How does a binder grip a surface where greasy and charged groups lie side by side? The site on this bacterial NIPSNAP domain-containing protein is mostly helical, and it mixes aromatic rings and small residues with glutamates, which are costly to strip of water. The partner here is a helical minibinder of 86 residues.

Target sequence: MILVREVFQLKVGKAKEAKALYHEASAIAKKYSMPEGRALTDLTGAYYTFVWENTYPSLAEWEKGMSDPRGAEEWGAWYQKFAPLLDGGHREIFSIVE

Starting binder: SSFSDVPLSSLSEEQLVELLKEQLKEVRGDPKKVTAIVIFFYFKMKFNFGRPLPEEVFDALEEEGGLSEEEVRELRRELERLRRQQ

A model of the two together, with the target as the first chain:
């Protein structure tokens, strides 16, 4: 099992809008039977941190999602709204200890 | 483990471009749908390879996507705006 974590740094004042867009993304994922994951915000640490994470059986299973063409139109429209909220970000990938 | 020497993607830039072309054919002649698909792949290229869309994609907008030269120029301006917001 692996954990894939997307860590976004939001522009100041964009947390409410990012949360709304996360729920829109979750609805798209549900429509196409994709993983919905969970979202986290900073309780401590850097202000305006927005985290999305999912677990996968393996890197190979996660990689299949990257080549998945389903909902490309809806995801594109969603990205047009989400990208302006970001100052940057990075990805972290962990092995889950059983 | 905490070690990060595992490849993040086996999908090449060329394979992503071919997937994009297939999607463009499905929405041929609809500039809004073509735009959404191109933006989806723009972010796939950015997040997986740290690169812009290859120039050959813009040729495909006309051939596979059915966009006019003016519509392609408009899409280039939109992608440039997205890039500057980052």
């Amino acid at each position: 099992m692996i954990l894939v974590r997307e860590v976004f740094q939001l522009k100041v004042g964009k947390a409410k809008e990012a949360k709304a867009l996360y729920h829109e993304a979750s609805a798209i994922a549900k429509k196409y039977s994709m993983p919905e994951g969970r979202a986290l915000t900073d309780l401590t640490g850097a202000y305006y941190t927005f985290v999305w994470e999912n677990t996968y059986p393996s890197l190979a299973e996660w990689e299949k999602g990257m080549s998945d063409p389903r909902g490309a139109e809806e995801w594109g429209a969603w990205y047009q709204k989400f990208a302006p909220l970001l100052d940057g970000g990075h990805r972290e990938i962990f092995s889950i200890v059983e | 483990s905490s070690f990060s020497d595992v490849p993040l993607s086996s999908l090449s830039e060329e394979q992503l471009v071919e997937l994009l072309k297939e999607q463009l054919k499905e929405v041929r002649g609809d500039p809004k749908k073509v735009t959404a698909i191109v933006i989806f792949f723009y972010f796939k290229m950015k997040f997986n390879f740290g690169r812009p869309l290859p120039e050959e994609v813009f040729d495909a907008l006309e051939e596979e996507g059915g966009l006019s030269e003016e519509e392609v120029r408009e899409l280039r301006r939109e992608l440039e705006r997205l890039r500057r917001q980052q």

All structures and binding outcomes below come from computation, and none has been measured. Each variant is made from the current lead, the best design up to that point, and compared with it. Replacements are always in the binder.

## Variant 1: positions 37, 40 and 86

We begin with asparagine in place of Ile37, glycine in place of Phe40 and tryptophan in place of Gln86. From helix 2, Ile37 touches target Ala72 and Glu73, and Phe40 touches target Ala72, Trp75 and Tyr79. Gln86 hydrogen-bonds to the backbone of target Ala83.

We'd expect weaker binding than the starting design's, and no reliable pose emerges. Losing two hydrophobic side chains is a plausible cause, but the three replacements cannot be separated.

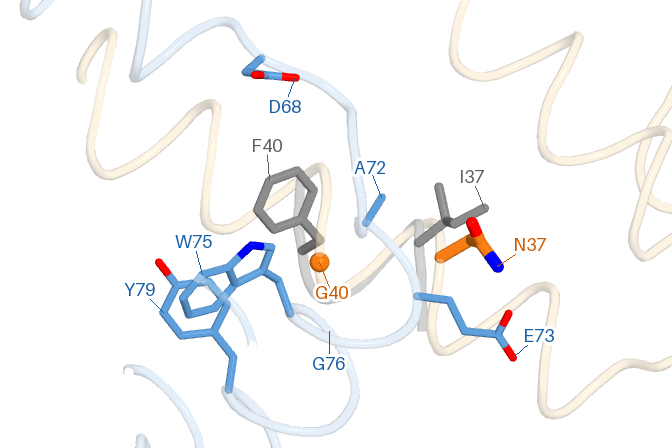
Glycine in place of Phe40 and asparagine in place of Ile37, with old side chains gray, new ones orange, and target residues, including Ala72, Glu73 and Trp75, blue. These views use one predicted model apiece and draw its polar contacts as dashes; the discussion ignores those that don't recur across predictions.

## Variant 2: positions 5, 13 and 36

Next come glycine in place of Asp5, proline in place of Glu13 and aspartate in place of Ala36. Only Ala36, in helix 2, steadily touches the target, at Glu73 and Gly76.

Predicted target engagement falls, and the binder's placement is uncertain. Aspartate may repel target Glu73, or proline may disturb helix 1.

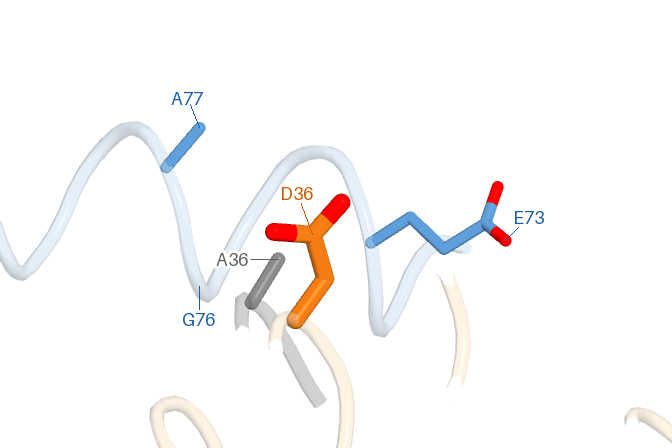
Aspartate in place of Ala36, with target Glu73, Gly76 and Ala77.

## Variant 3: position 37

Valine in place of Ile37 trims one carbon from a side chain resting on target Ala72 and Glu73.

The computed call on binding is favorable, and this becomes the current lead. Valine retains only the Glu73 contact. A smaller hydrophobic group may let the helices settle together, though the contacts alone do not explain the gain.

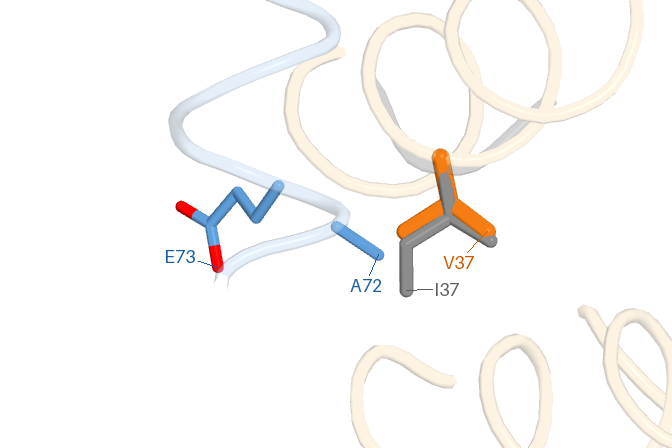
Valine in place of Ile37, with target Ala72 and Glu73.

## Variant 4: position 23

Asparagine in place of Gln23 shortens a helix 1 side chain that lies against target Pro69.

The modelled binder may well bind less avidly than the current lead. Asn23 only grazes target Pro69 and Ala72. Binder Leu19 trades target Ser67 for Pro69, Asn48 leaves target Met66, and the Phe47 backbone loses a hydrogen bond to target Arg91. The amide is unchanged, so reach probably matters.

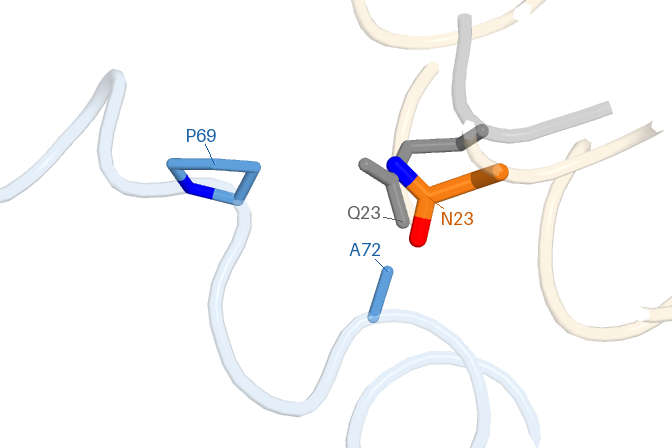
Asparagine in place of Gln23, with target Pro69 and Ala72.

## Variant 5: positions 36, 48 and 85

Consider glycine in place of Ala36, aspartate in place of Asn48 and arginine in place of Gln85. Ala36 meets target Glu73 and Gly76, Asn48 (helix 2) meets target Met66, and Gln85 (helix 4) meets target Pro84.

The combination seems to diminish predicted affinity greatly, leaving no dependable pose. Glycine could loosen helix 2, and aspartate could be costly beside methionine, but neither is tested alone.

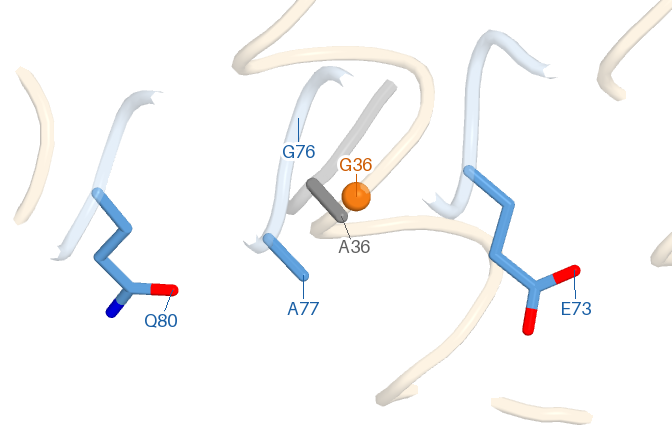
Glycine in place of Ala36, with target Glu73, Gly76 and Ala77.

## Variant 6: positions 8, 43 and 78

Here we have asparagine in place of Leu8, tyrosine in place of Phe43 and aspartate in place of Glu78. Phe43, in helix 2, rests on target Tyr79 and Ala83. Loop residue Leu8 only brushes target Trp62 and Glu63, as Glu78 in helix 4 does target Gln80.

We'd expect binding on par with the current lead, which stays. Tyr43 keeps both contacts, suggesting room for a hydroxyl. Asn8 skims target Glu63, Asp78 has no steady partner, and binder Gln85 leaves target Pro84.

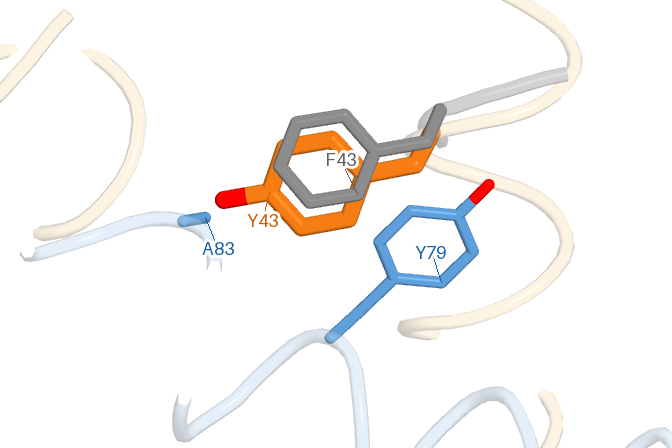
Tyrosine in place of Phe43, with target Tyr79 and Ala83.

## Variant 7: position 36

Valine in place of Ala36 adds two methyl groups opposite target Glu73 and Gly76.

Modelled engagement is reduced. Val36 keeps both neighbours and adds target Ala77, while binder Val27 reaches target Glu73 and Val37 reaches target Ala72. More contact need not mean better fit: a branched residue may crowd this close approach, and valine suits helices less than alanine does.

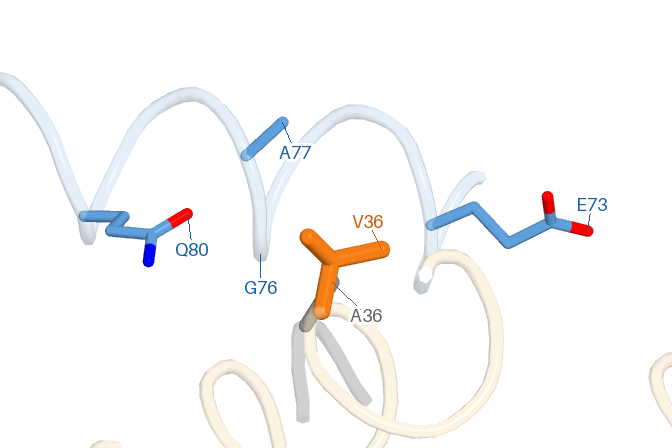
Valine in place of Ala36, with target Glu73, Gly76 and Ala77.

## Variant 8: positions 36, 44 and 48

Helix 2 receives tryptophan in place of Ala36, leucine in place of Lys44 and phenylalanine in place of Asn48. Ala36 faces target Glu73 and Gly76. The other two touch target Met66, with Lys44 hydrogen-bonding to its backbone.

The predicted effect on binding is strongly unfavorable, and no pose can be trusted. Tryptophan probably lacks room, and leucine's side chain cannot hydrogen-bond, though the blame cannot be apportioned.

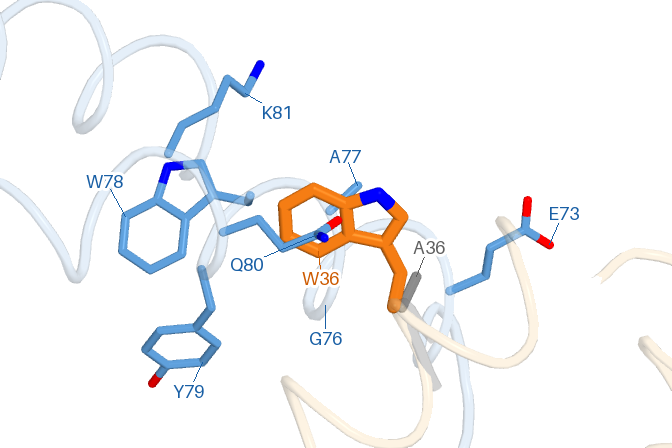
Tryptophan in place of Ala36, overlaid on the earlier design's pose, with target Glu73, Gly76, Ala77 and Gln80.

## Variant 9: position 43

Methionine in place of Phe43 exchanges a rigid ring, lying on target Tyr79 and Ala83, for a flexible chain.

The modelled binder may well bind far more avidly, and it becomes the current lead. Met43 keeps only the Tyr79 contact, but binder Ile39 and Tyr42 now join it there, and Phe47 reaches target Phe8. A slimmer side chain apparently lets its neighbours close in.

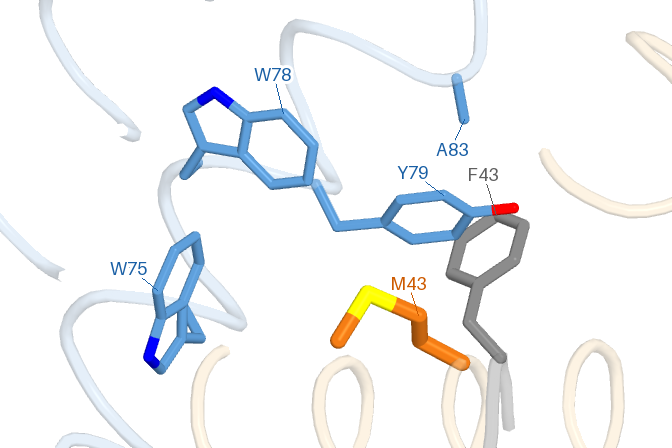
Methionine in place of Phe43, with target Trp75, Trp78, Tyr79 and Ala83.

## Variant 10: position 85

Now take valine in place of Gln85, which touches target Pro84 and hydrogen-bonds through its backbone to target Lys11.

This seems to leave predicted affinity intact, and the current lead stays. Val85 lies against target Ala83 and Pro84 without the hydrogen bond, so nonpolar contact may offset the polar loss.

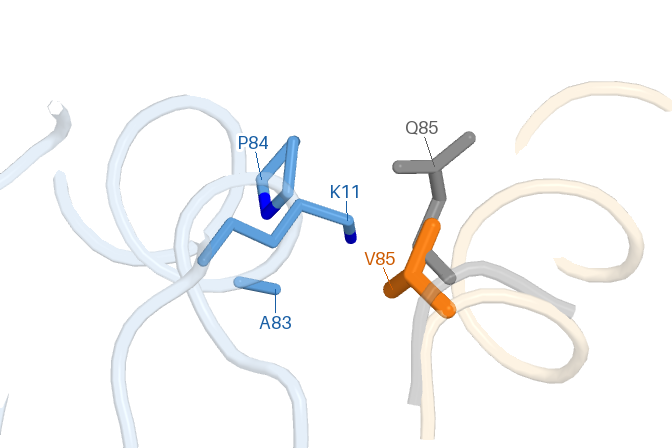
Valine in place of Gln85, with target Lys11, Ala83 and Pro84.

## Variant 11: position 42

Leucine in place of Tyr42 puts an aliphatic group where a helix 2 ring meets target Tyr79.

We'd expect much weaker binding than the current lead's. Leu42 finds no lasting contact, and binder Gln85 loses its backbone hydrogen bond to target Lys11. Hydrophobicity alone appears insufficient without the ring's reach or flat face.

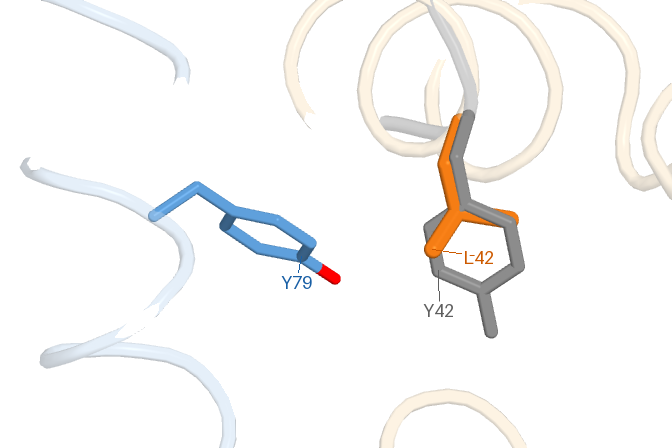
Leucine in place of Tyr42, with target Tyr79.

## Variant 12: positions 33, 43 and 48

This variant has methionine in place of Lys33, isoleucine in place of Met43 and aspartate in place of Asn48. The old residues, all in helix 2, touch target Glu73, Tyr79 and Met66, respectively.

Computed engagement drops sharply, with no well-defined pose. Lost positive charge at 33, branching at 43 and new negative charge at 48 could each contribute.

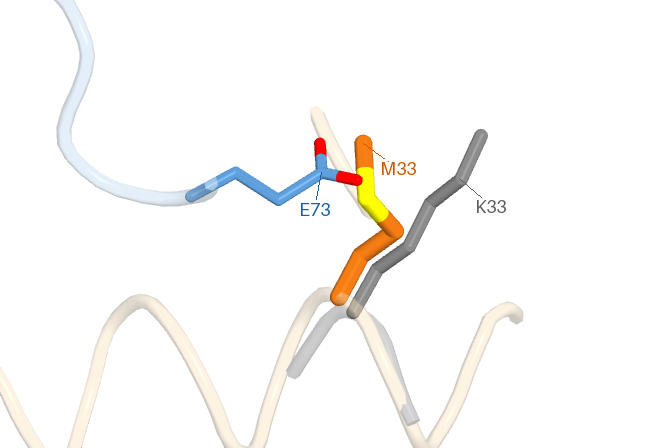
Methionine in place of Lys33, overlaid on the earlier design's pose, with target Glu73.

## Variant 13: position 43

Leucine in place of Met43 offers target Tyr79 a partner of similar size but different shape.

The computed verdict on binding is strongly unfavorable. Leu43 still touches that tyrosine, but the pose shifts: binder Leu11 and Leu19 leave target Ser67, and Gln23 leaves target Pro69. A branched chain may fit only by tilting the binder, disturbing distant contacts.

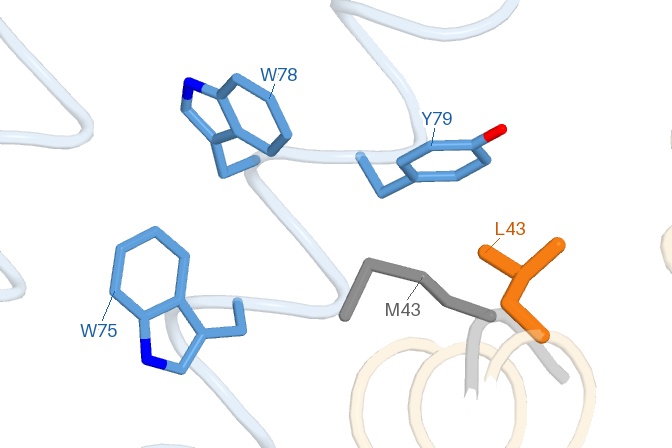
Leucine in place of Met43, with target Trp75, Trp78 and Tyr79.

## Variant 14: position 33

Isoleucine in place of Lys33 puts a nonpolar group where lysine lies along target Glu73.

By prediction, the binder may well hold the target less avidly. Ile33 keeps that contact, while binder Leu19 gains target Pro69 and Val37 gains target Ala72. Packing does not explain the decline, which may reflect lost attraction between lysine and glutamate.

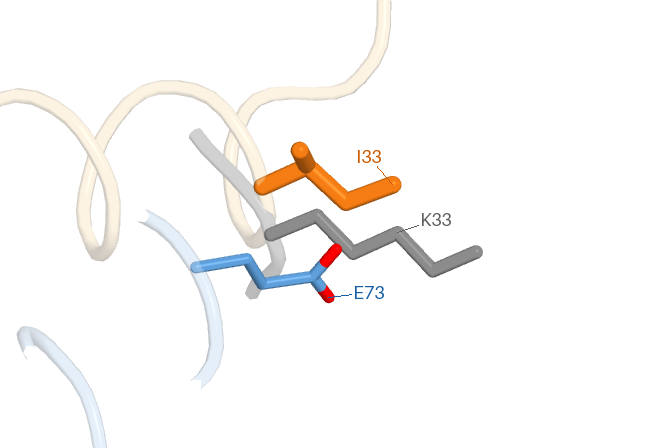
Isoleucine in place of Lys33, with target Glu73.

## Variant 15: positions 5, 39 and 40

Consider glycine in place of Asp5, tyrosine in place of Ile39 and tryptophan in place of Phe40. Loop residue Asp5 has no steady partner. In helix 2, Ile39 touches target Gly76, Tyr79 and Gln80, and Phe40 touches target Ala72 and Trp75.

The set seems to enhance predicted affinity, and all three replacements enter the current lead. Tyr39 keeps the same partners, Trp40 covers target Pro69 and Ala72, and Gly5 stays free. Binder Met43 gains target Trp78 and Leu82 gains target Ala83, while binder Glu78 and Gln85 lose hydrogen bonds and the latter leaves target Pro84. The larger side chains may fill the interface better, but no single replacement can take the credit.

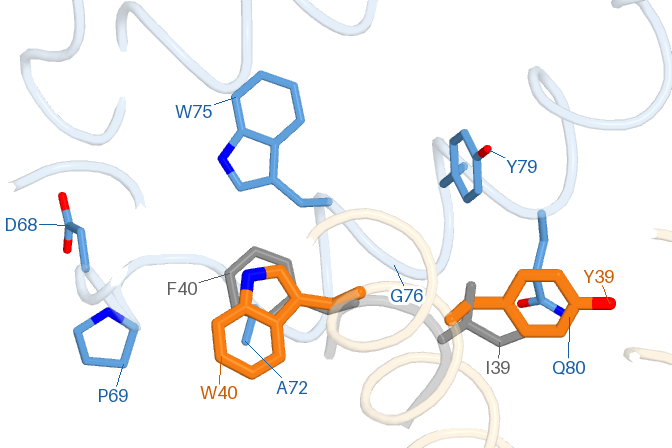
Tryptophan in place of Phe40 and tyrosine in place of Ile39, with target Pro69, Ala72, Gly76, Tyr79 and Gln80.

## Variant 16: position 8

Alanine in place of Leu8 shortens a loop side chain now resting on target Trp62.

We'd expect binding to match the current lead's, and Leu8 is retained. Ala8 makes no steady contact, and the backbone of binder Ser9 loses its hydrogen bond to target Glu63. These peripheral contacts probably contribute little.

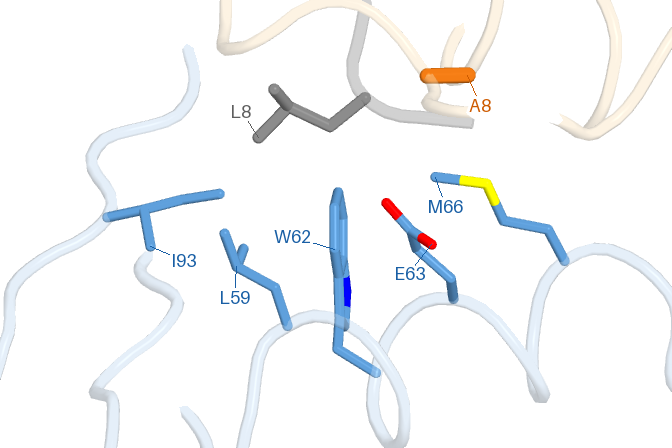
Alanine in place of Leu8, with target Trp62, Glu63 and Met66.

## Variant 17: positions 39, 47 and 49

Helix 2 receives phenylalanine in place of Tyr39, methionine in place of Phe47 and valine in place of Phe49. Tyr39 touches target Gly76, Tyr79 and Gln80. Phe47 touches target Phe8 and Tyr79, its backbone hydrogen-bonding to target Arg91, while Phe49 only grazes target Met66.

Predicted engagement improves, making this the current lead. Phe39 keeps target Gly76 and Gln80, Met47 meets target Glu6 and Phe8 with the hydrogen bond preserved, and Val49 has no steady partner. Binder Val6, Pro7 and Leu8 gain contacts around target Glu63 and Ser67, while binder Ser9, Leu19 and Gln23 give some up. Flexible methionine may suit the target's strand surface, though its effect is not isolated.

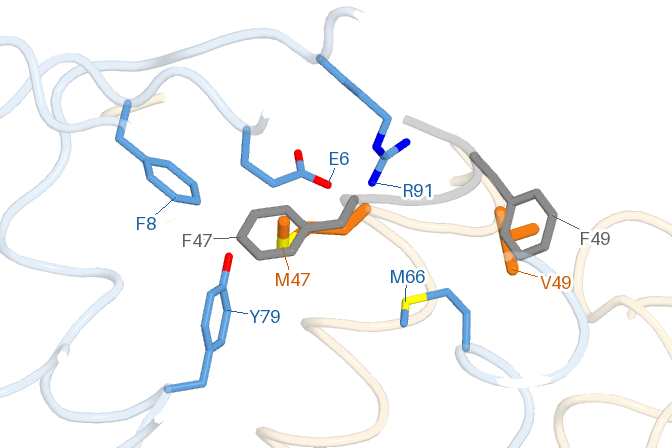
Methionine in place of Phe47 and valine in place of Phe49, with target Glu6, Phe8, Met66, Tyr79 and Arg91.

## What the target wants

Variant 17 is the best design overall, with a confidently modelled interface and predicted binding far better than the start's. It carries forward Gly5, Val37, Phe39, Trp40, Met43, Met47 and Val49.

Final binder: SSFSGVPLSSLSEEQLVELLKEQLKEVRGDPKKVTAVVFWFYMKMKMNVGRPLPEEVFDALEEEGGLSEEEVRELRRELERLRRQQ

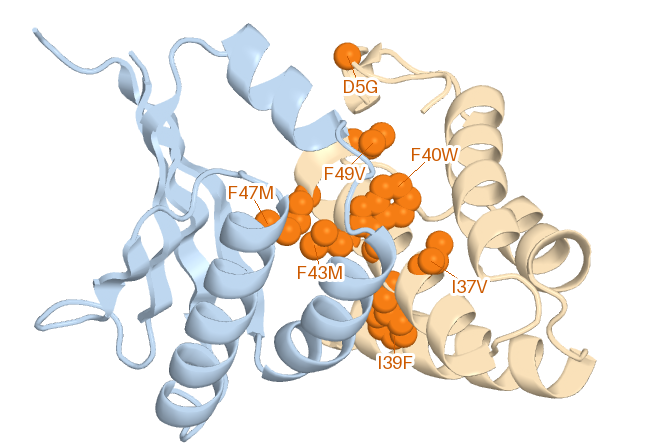
The final complex, with the target pale blue, the binder pale orange and side chains that differ from the start as orange spheres.

The predictions favor an interface carried by binder helix 2. The clearest preferences surround target Tyr79: an aromatic ring at binder position 42 and flexible, unbranched methionine at 43. Near target Glu73, they favor lysine at 33, small alanine at 36 and valine over isoleucine at 37. In helix 1, glutamine at 23 supplies the reach to target Pro69.

Aromatic residues at binder positions 39 and 40 and methionine at 47 are favored too, although only as parts of combined replacements. The same caution applies to keeping Lys44 and Asn48 beside target Met66. Binder positions 8 and 85 appear tolerant.

The predictions argue against leucine at 42 or 43, extra bulk at 36, a shorter amide at 23 and a nonpolar residue at 33. At this site they reward side chains of suitable shape and length more than added hydrophobic contact alone.